# Editing a minibinder against a PTS transporter subunit

The target is PTS glucose/sucrose transporter subunit IIB from Faecalibacillus faecis.

Target sequence: MLILRYDLMTPGREKIQPKEEKTKAFTYDDMSIELLDALGGKTNVLCVDHCITRLRVEVKNISIIDKQALSNMNFSHIVETSGHEIQIIIGTEVQFIAEILNEILM

Starting binder: SELMREIRESIELYPRMARFMQRTMRRYMKFLNDLIRAGLLSKKEQREMRAEYRRMQQRHARVLARMMRRIMRLMAQA

Modelled complex:
Amino acid sequence: MLILRYDLMTPGREKIQPKEEKTKAFTYDDMSIELLDALGGKTNVLCVDHCITRLRVEVKNISIIDKQALSNMNFSHIVETSGHEIQIIIGTEVQFIAEILNEILM
Amino acid sequence: SELMREIRESIELYPRMARFMQRTMRRYMKFLNDLIRAGLLSKKEQREMRAEYRRMQQRHARVLARMMRRIMRLMAQA
């Protein structure tokens, strides 16, 4: 992705661009906003947790989730584990998504 | 009633999402200004980052519009 160009301060590099690293962080904000809306918002999202690469979302009713919106976000894998839980494989950055979702939900 | 609870929770979420979006946009503009002050952006790059700012605003507006339509649909059921 964009993150590592800033960390590579090499001799002869005239423009080191930290903007790519920070732009990636703003991508997480936008992803989290769209994801919460697709999951049905606070009225449907009861709990958000994660493991290493997987977001785990407990929901009131899995049938009201906007599954088309989720598919448009191009997650690598989405699993409905029960009528009250959905798991989304996001990747190693999942902790940032989970933190943002919990911040919005409080 | 359960419907009225859903309406209240949806109405309460709307300003939380709007505030988060506003904070995101303020952080982005501060970041852009910091890069400009550090001399790290060409004029082309500045134009590109300002264009992205406007696209982010448009995406946020679409999410808020969908949330408002959901609130209005729930209220029509009451």

All structures and binding changes here are computed predictions, not observations.

## The middle of the first helix

If a candidate changing binder phenylalanine 20 to glutamate were built, would it outbind the parent sequence (the best design so far)?

Prediction: Probably not; it falls far short. Phe20 rests against target Asp29, Ile33, Ile100, Glu103 and Ile104, while the candidate finds no reliable placement. A negative charge likely suits neither the isoleucines nor their acidic neighbors.

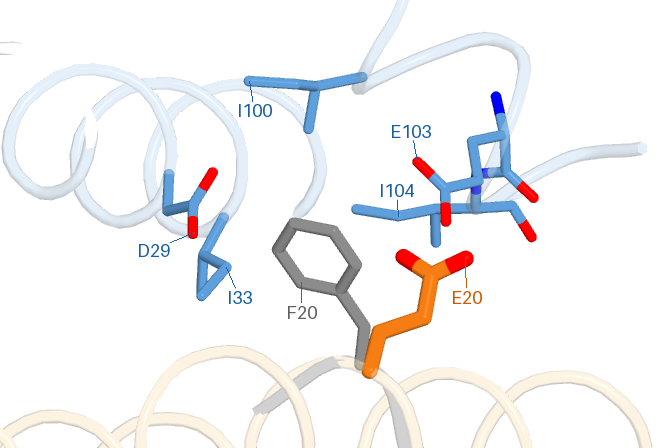
Phenylalanine 20 to glutamate, overlaid on the parent's pose near target Asp29, Ile33 and Ile104, with the old side chain gray, the new orange and target residues blue. Throughout, dashed lines are the polar contacts of just the one model drawn; only those that persist from model to model count as bonds in the text.

Which binds more tightly, the parent sequence or a candidate changing arginine 23 to isoleucine?

Prediction: The parent, by far. Its Arg23 forms a salt bridge with target Glu103. Isoleucine cannot, which may explain why the candidate has no dependable binding mode.

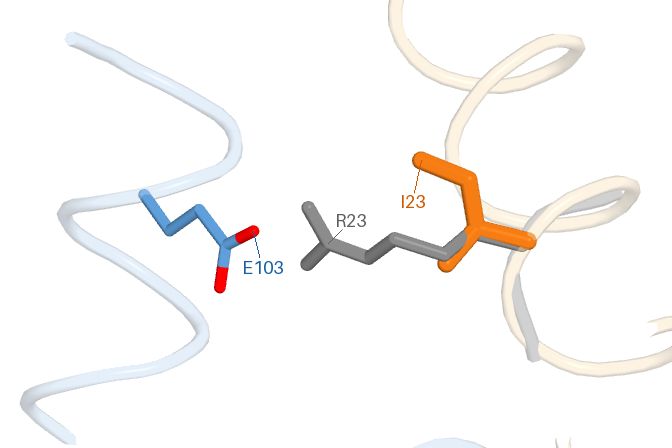
Arginine 23 to isoleucine, overlaid on the parent's pose beside target Glu103.

Could you say whether changing arginine 16 to threonine tightens or loosens binding?

Prediction: It loosens it greatly, leaving the placement uncertain. Arg16 lies near the like charge of target Lys42 but also leans on target Met106. Losing that contact may outweigh any relief from repulsion.

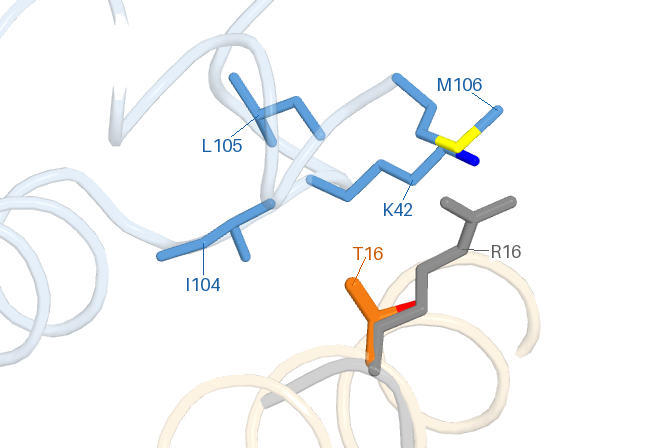
Arginine 16 to threonine, overlaid on the parent's pose near target Lys42 and Met106.

## Both helices and the connecting loop

Does changing arginine 59 to lysine give tighter binding than the parent sequence?

Prediction: No, looser. Arg59, on the second helix, pairs with target Asp30, whereas the candidate cannot be placed with confidence. Lysine keeps the charge, so arginine's reach and broad hydrogen-bonding tip probably matter.

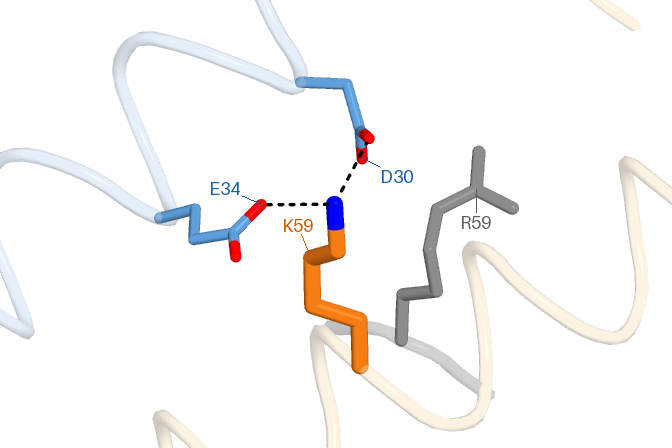
Arginine 59 to lysine, with target Asp30 and Glu34.

What is the binding verdict on arginine 27 to alanine?

Prediction: Very unfavorable. Arg27, on the first helix, lies against target Phe26. Alanine is probably too short to cover that ring, and no convincing complex emerges.

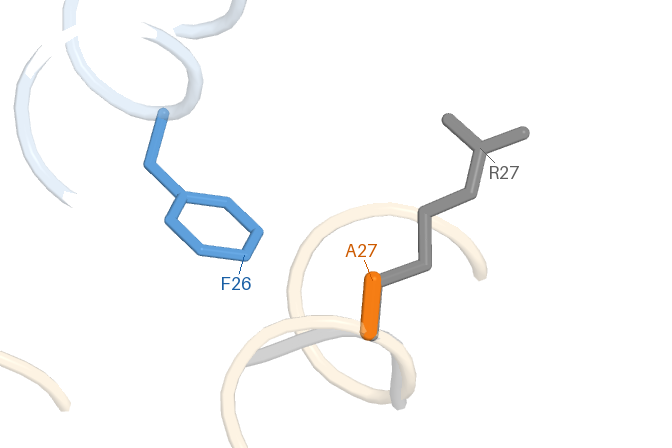
Arginine 27 to alanine, overlaid on the parent's pose beside target Phe26.

Would a candidate changing leucine 41 to methionine, once built, beat the parent sequence?

Prediction: Probably not; they are about even. Leu41, in the loop, has no lasting target contact, and methionine only grazes target Lys19. Elsewhere, binder Arg5 approaches the like charge of target Lys60. The starting binder remains the parent.

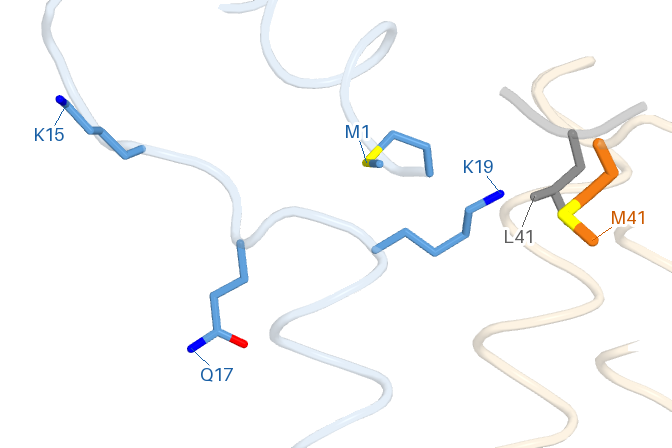
Leucine 41 to methionine, with target Lys15, Gln17 and Lys19.

## Along the first helix

Compare the parent sequence with a candidate changing leucine 13 to isoleucine: which binds more tightly?

Prediction: The parent does. Leu13 sits against target Gly41 and Lys42, while the candidate's position is unresolved. Isoleucine is equally hydrophobic but branches nearer the backbone, which may spoil the fit.

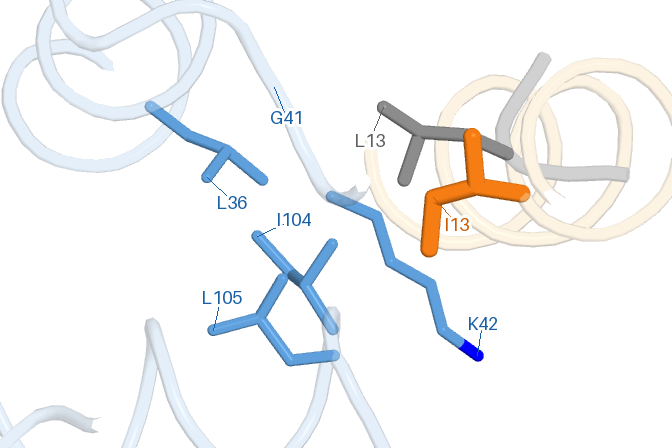
Leucine 13 to isoleucine, with target Leu36, Gly41 and Lys42.

Can you tell whether changing arginine 16 to methionine makes binding tighter or looser?

Prediction: Much looser, with no trustworthy placement. Methionine offers much of the length that lets Arg16 reach target Met106, yet fares poorly, as threonine does. This suggests that arginine's charged, hydrogen-bonding tip matters despite target Lys42 nearby.

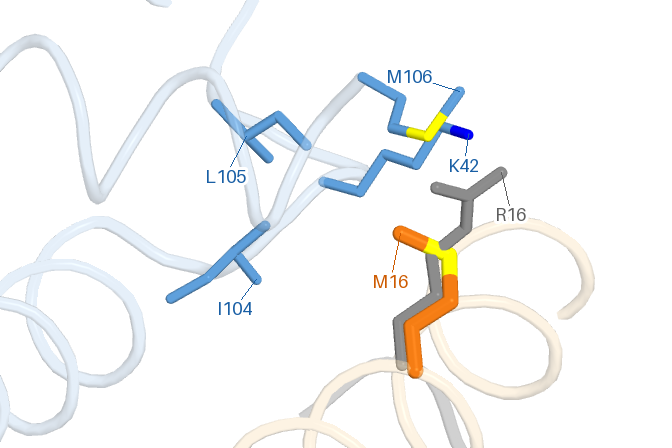
Arginine 16 to methionine, overlaid on the parent's pose near target Lys42 and Met106.

Does a candidate changing arginine 23 to threonine bind more tightly than the parent sequence?

Prediction: No, far less tightly, and its placement is doubtful. Like isoleucine, threonine gives up the salt bridge to target Glu103. A short polar group seems no substitute for a long, positive side chain.

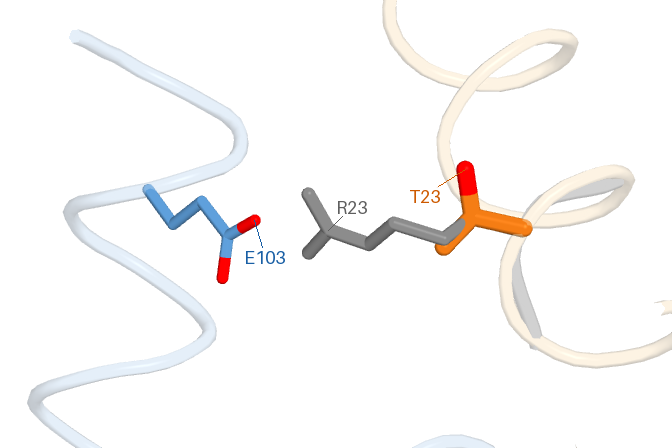
Arginine 23 to threonine, overlaid on the parent's pose beside target Glu103.

What is the verdict on leucine 13 to phenylalanine?

Prediction: Very favorable, with much stronger binding. Where leucine meets target Gly41 and Lys42, phenylalanine meets Leu36, Lys42 and Ile104, so the ring plausibly fills a hydrophobic patch that leucine cannot reach.

Other contacts rearrange. Binder Arg16 leaves target Met106, binder Met17 leaves target Leu36, and binder Arg59 replaces Arg66 as the partner of target Glu34. This candidate becomes the parent sequence.

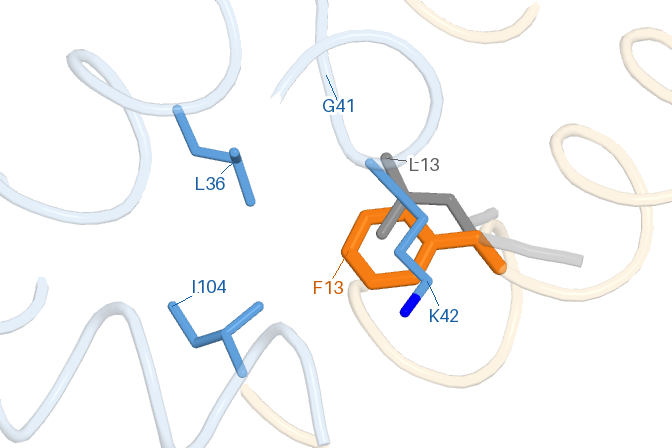
Leucine 13 to phenylalanine, with target Leu36, Gly41, Lys42 and Ile104.

Assuming a candidate changing phenylalanine 31 to isoleucine were built, would it outbind the parent sequence?

Prediction: Probably not; they are roughly level. Phe31 touches target Lys22 and Phe26, and isoleucine keeps only Phe26. Hydrophobic contact with that ring appears sufficient, but the edit is not carried forward.

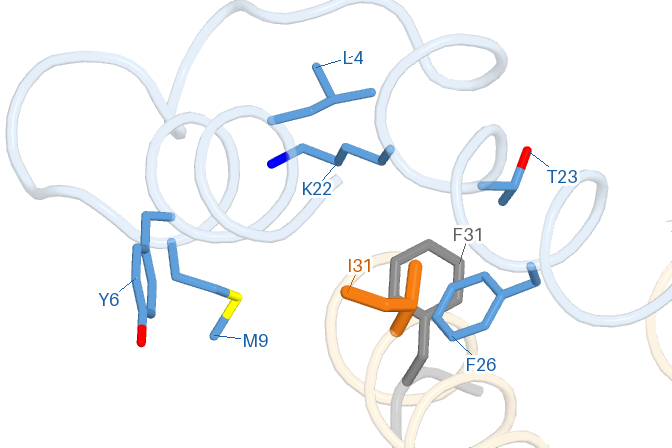
Phenylalanine 31 to isoleucine, with target Lys22 and Phe26.

Which holds the target more tightly, a candidate changing phenylalanine 20 to tryptophan or the parent sequence?

Prediction: The parent, by a wide margin. Its Phe20 nestles among target Asp29, Ile33, Ile100 and Ile104. The candidate has no reliable placement, perhaps because the double ring overfills this site.

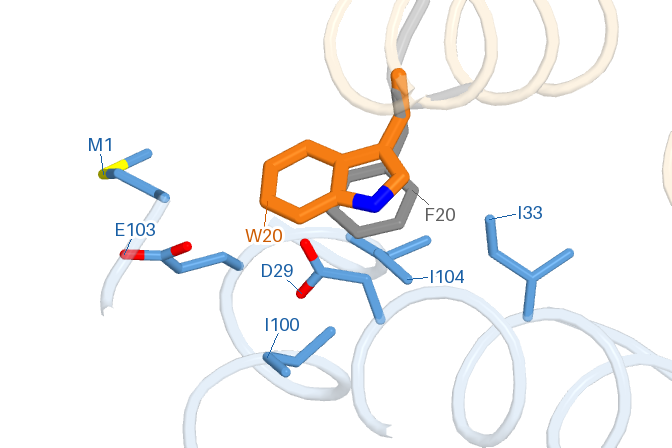
Phenylalanine 20 to tryptophan, with target Asp29, Ile33, Ile100 and Ile104.

Would you say that changing phenylalanine 20 to leucine tightens or loosens binding?

Prediction: It tightens it greatly. Leucine touches the same target residues as phenylalanine, and its smaller size may let the helix seat better. Binder Phe13 now reaches target Leu105, binder Arg16 meets target Ile104, and binder Met17 regains target Leu36.

The gain comes despite losing a salt bridge (binder Glu2 to target Lys60) and a hydrogen bond (binder Thr24 to target Asp29). This candidate, which keeps Phe13, becomes the parent sequence.

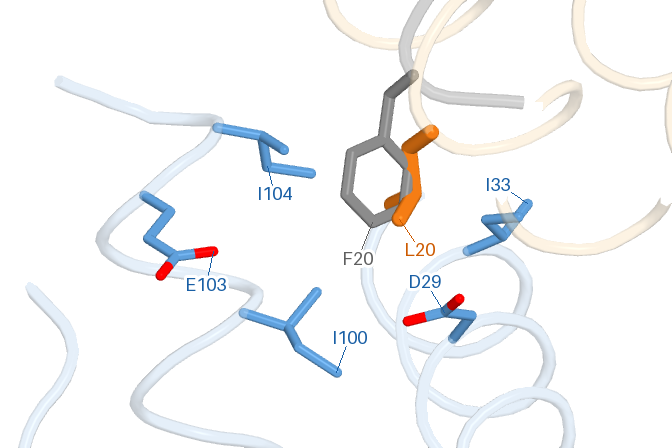
Phenylalanine 20 to leucine, with target Asp29, Ile33, Ile100 and Ile104.

## The loop and its flanking helices

Does changing leucine 40 to lysine give tighter binding than the parent sequence?

Prediction: Yes, tighter. Neither side chain at this loop position stays in touch with the target, so the contacts do not explain the gain. The edit joins Phe13 and Leu20 in the parent sequence.

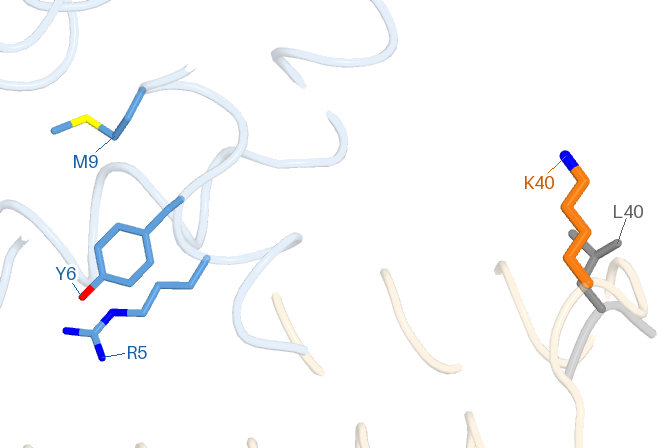
Leucine 40 to lysine, with target Arg5, Tyr6 and Met9.

What is the binding verdict on glutamate 48 to lysine?

Prediction: Indifferent, with no real change. Neither residue at this second-helix position makes a persistent target contact, which probably explains why reversing the charge matters little. The parent keeps Glu48.

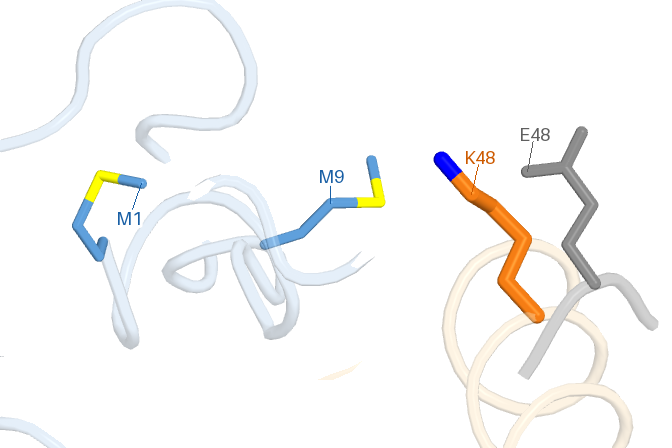
Glutamate 48 to lysine, with target Met1 and Met9.

If built, would a candidate changing arginine 27 to isoleucine beat the parent sequence?

Prediction: Probably not; it falls far short. In this parent, Arg27 on the first helix covers target Ala25 and Phe26 and forms a salt bridge with Asp29. Isoleucine keeps only Phe26, and the binder shifts, with its Thr24 regaining a hydrogen bond to target Asp29. Together with the alanine result, this suggests a need for both length and charge.

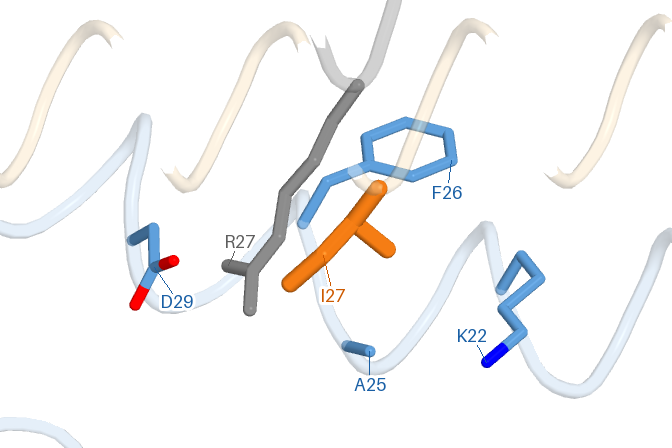
Arginine 27 to isoleucine, with target Ala25, Phe26 and Asp29.

## What this target wants from a binder

The best design combines leucine 13 to phenylalanine, phenylalanine 20 to leucine and leucine 40 to lysine. It is predicted to bind far better than the starting binder, with a confidently modelled interface.

Final binder: SELMREIRESIEFYPRMARLMQRTMRRYMKFLNDLIRAGKLSKKEQREMRAEYRRMQQRHARVLARMMRRIMRLMAQA

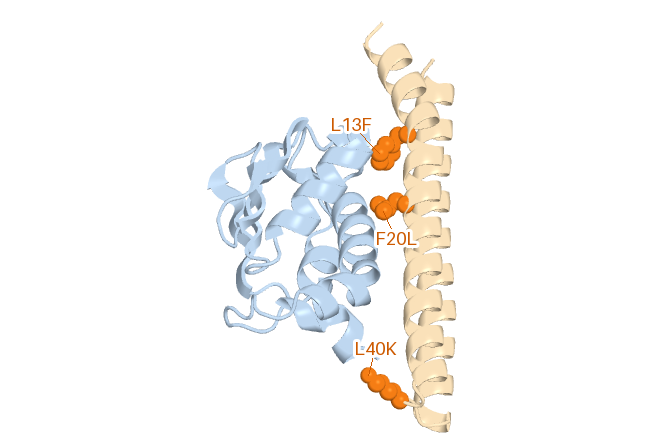
The whole final complex, with the target pale blue, the binder pale orange and the changed side chains as orange spheres.

The predictions favor a well-fitted hydrophobic strip on the binder's first helix. Phe13, Met17 and Leu20 together cover target Ile33, Leu36, Ile100, Ile104 and Leu105. Position 13 does best with an aromatic ring and position 20 with the smaller leucine, while position 31 accepts phenylalanine or isoleucine against target Phe26.

Around that strip, the predictions favor keeping the binder's arginines. In the final model, Arg16 hydrogen-bonds to the backbone of target Met106, Arg23 and Arg27 both pair with target Asp29, and Arg59 pairs with target Asp30. Away from the interface, lysine is preferred over leucine at binder position 40, while the edits at 41 and 48 make little difference.

The predictions argue against isoleucine at binder position 13, glutamate or tryptophan at 20, uncharged replacements at 16, 23 and 27, and even the conservative swap to lysine at 59.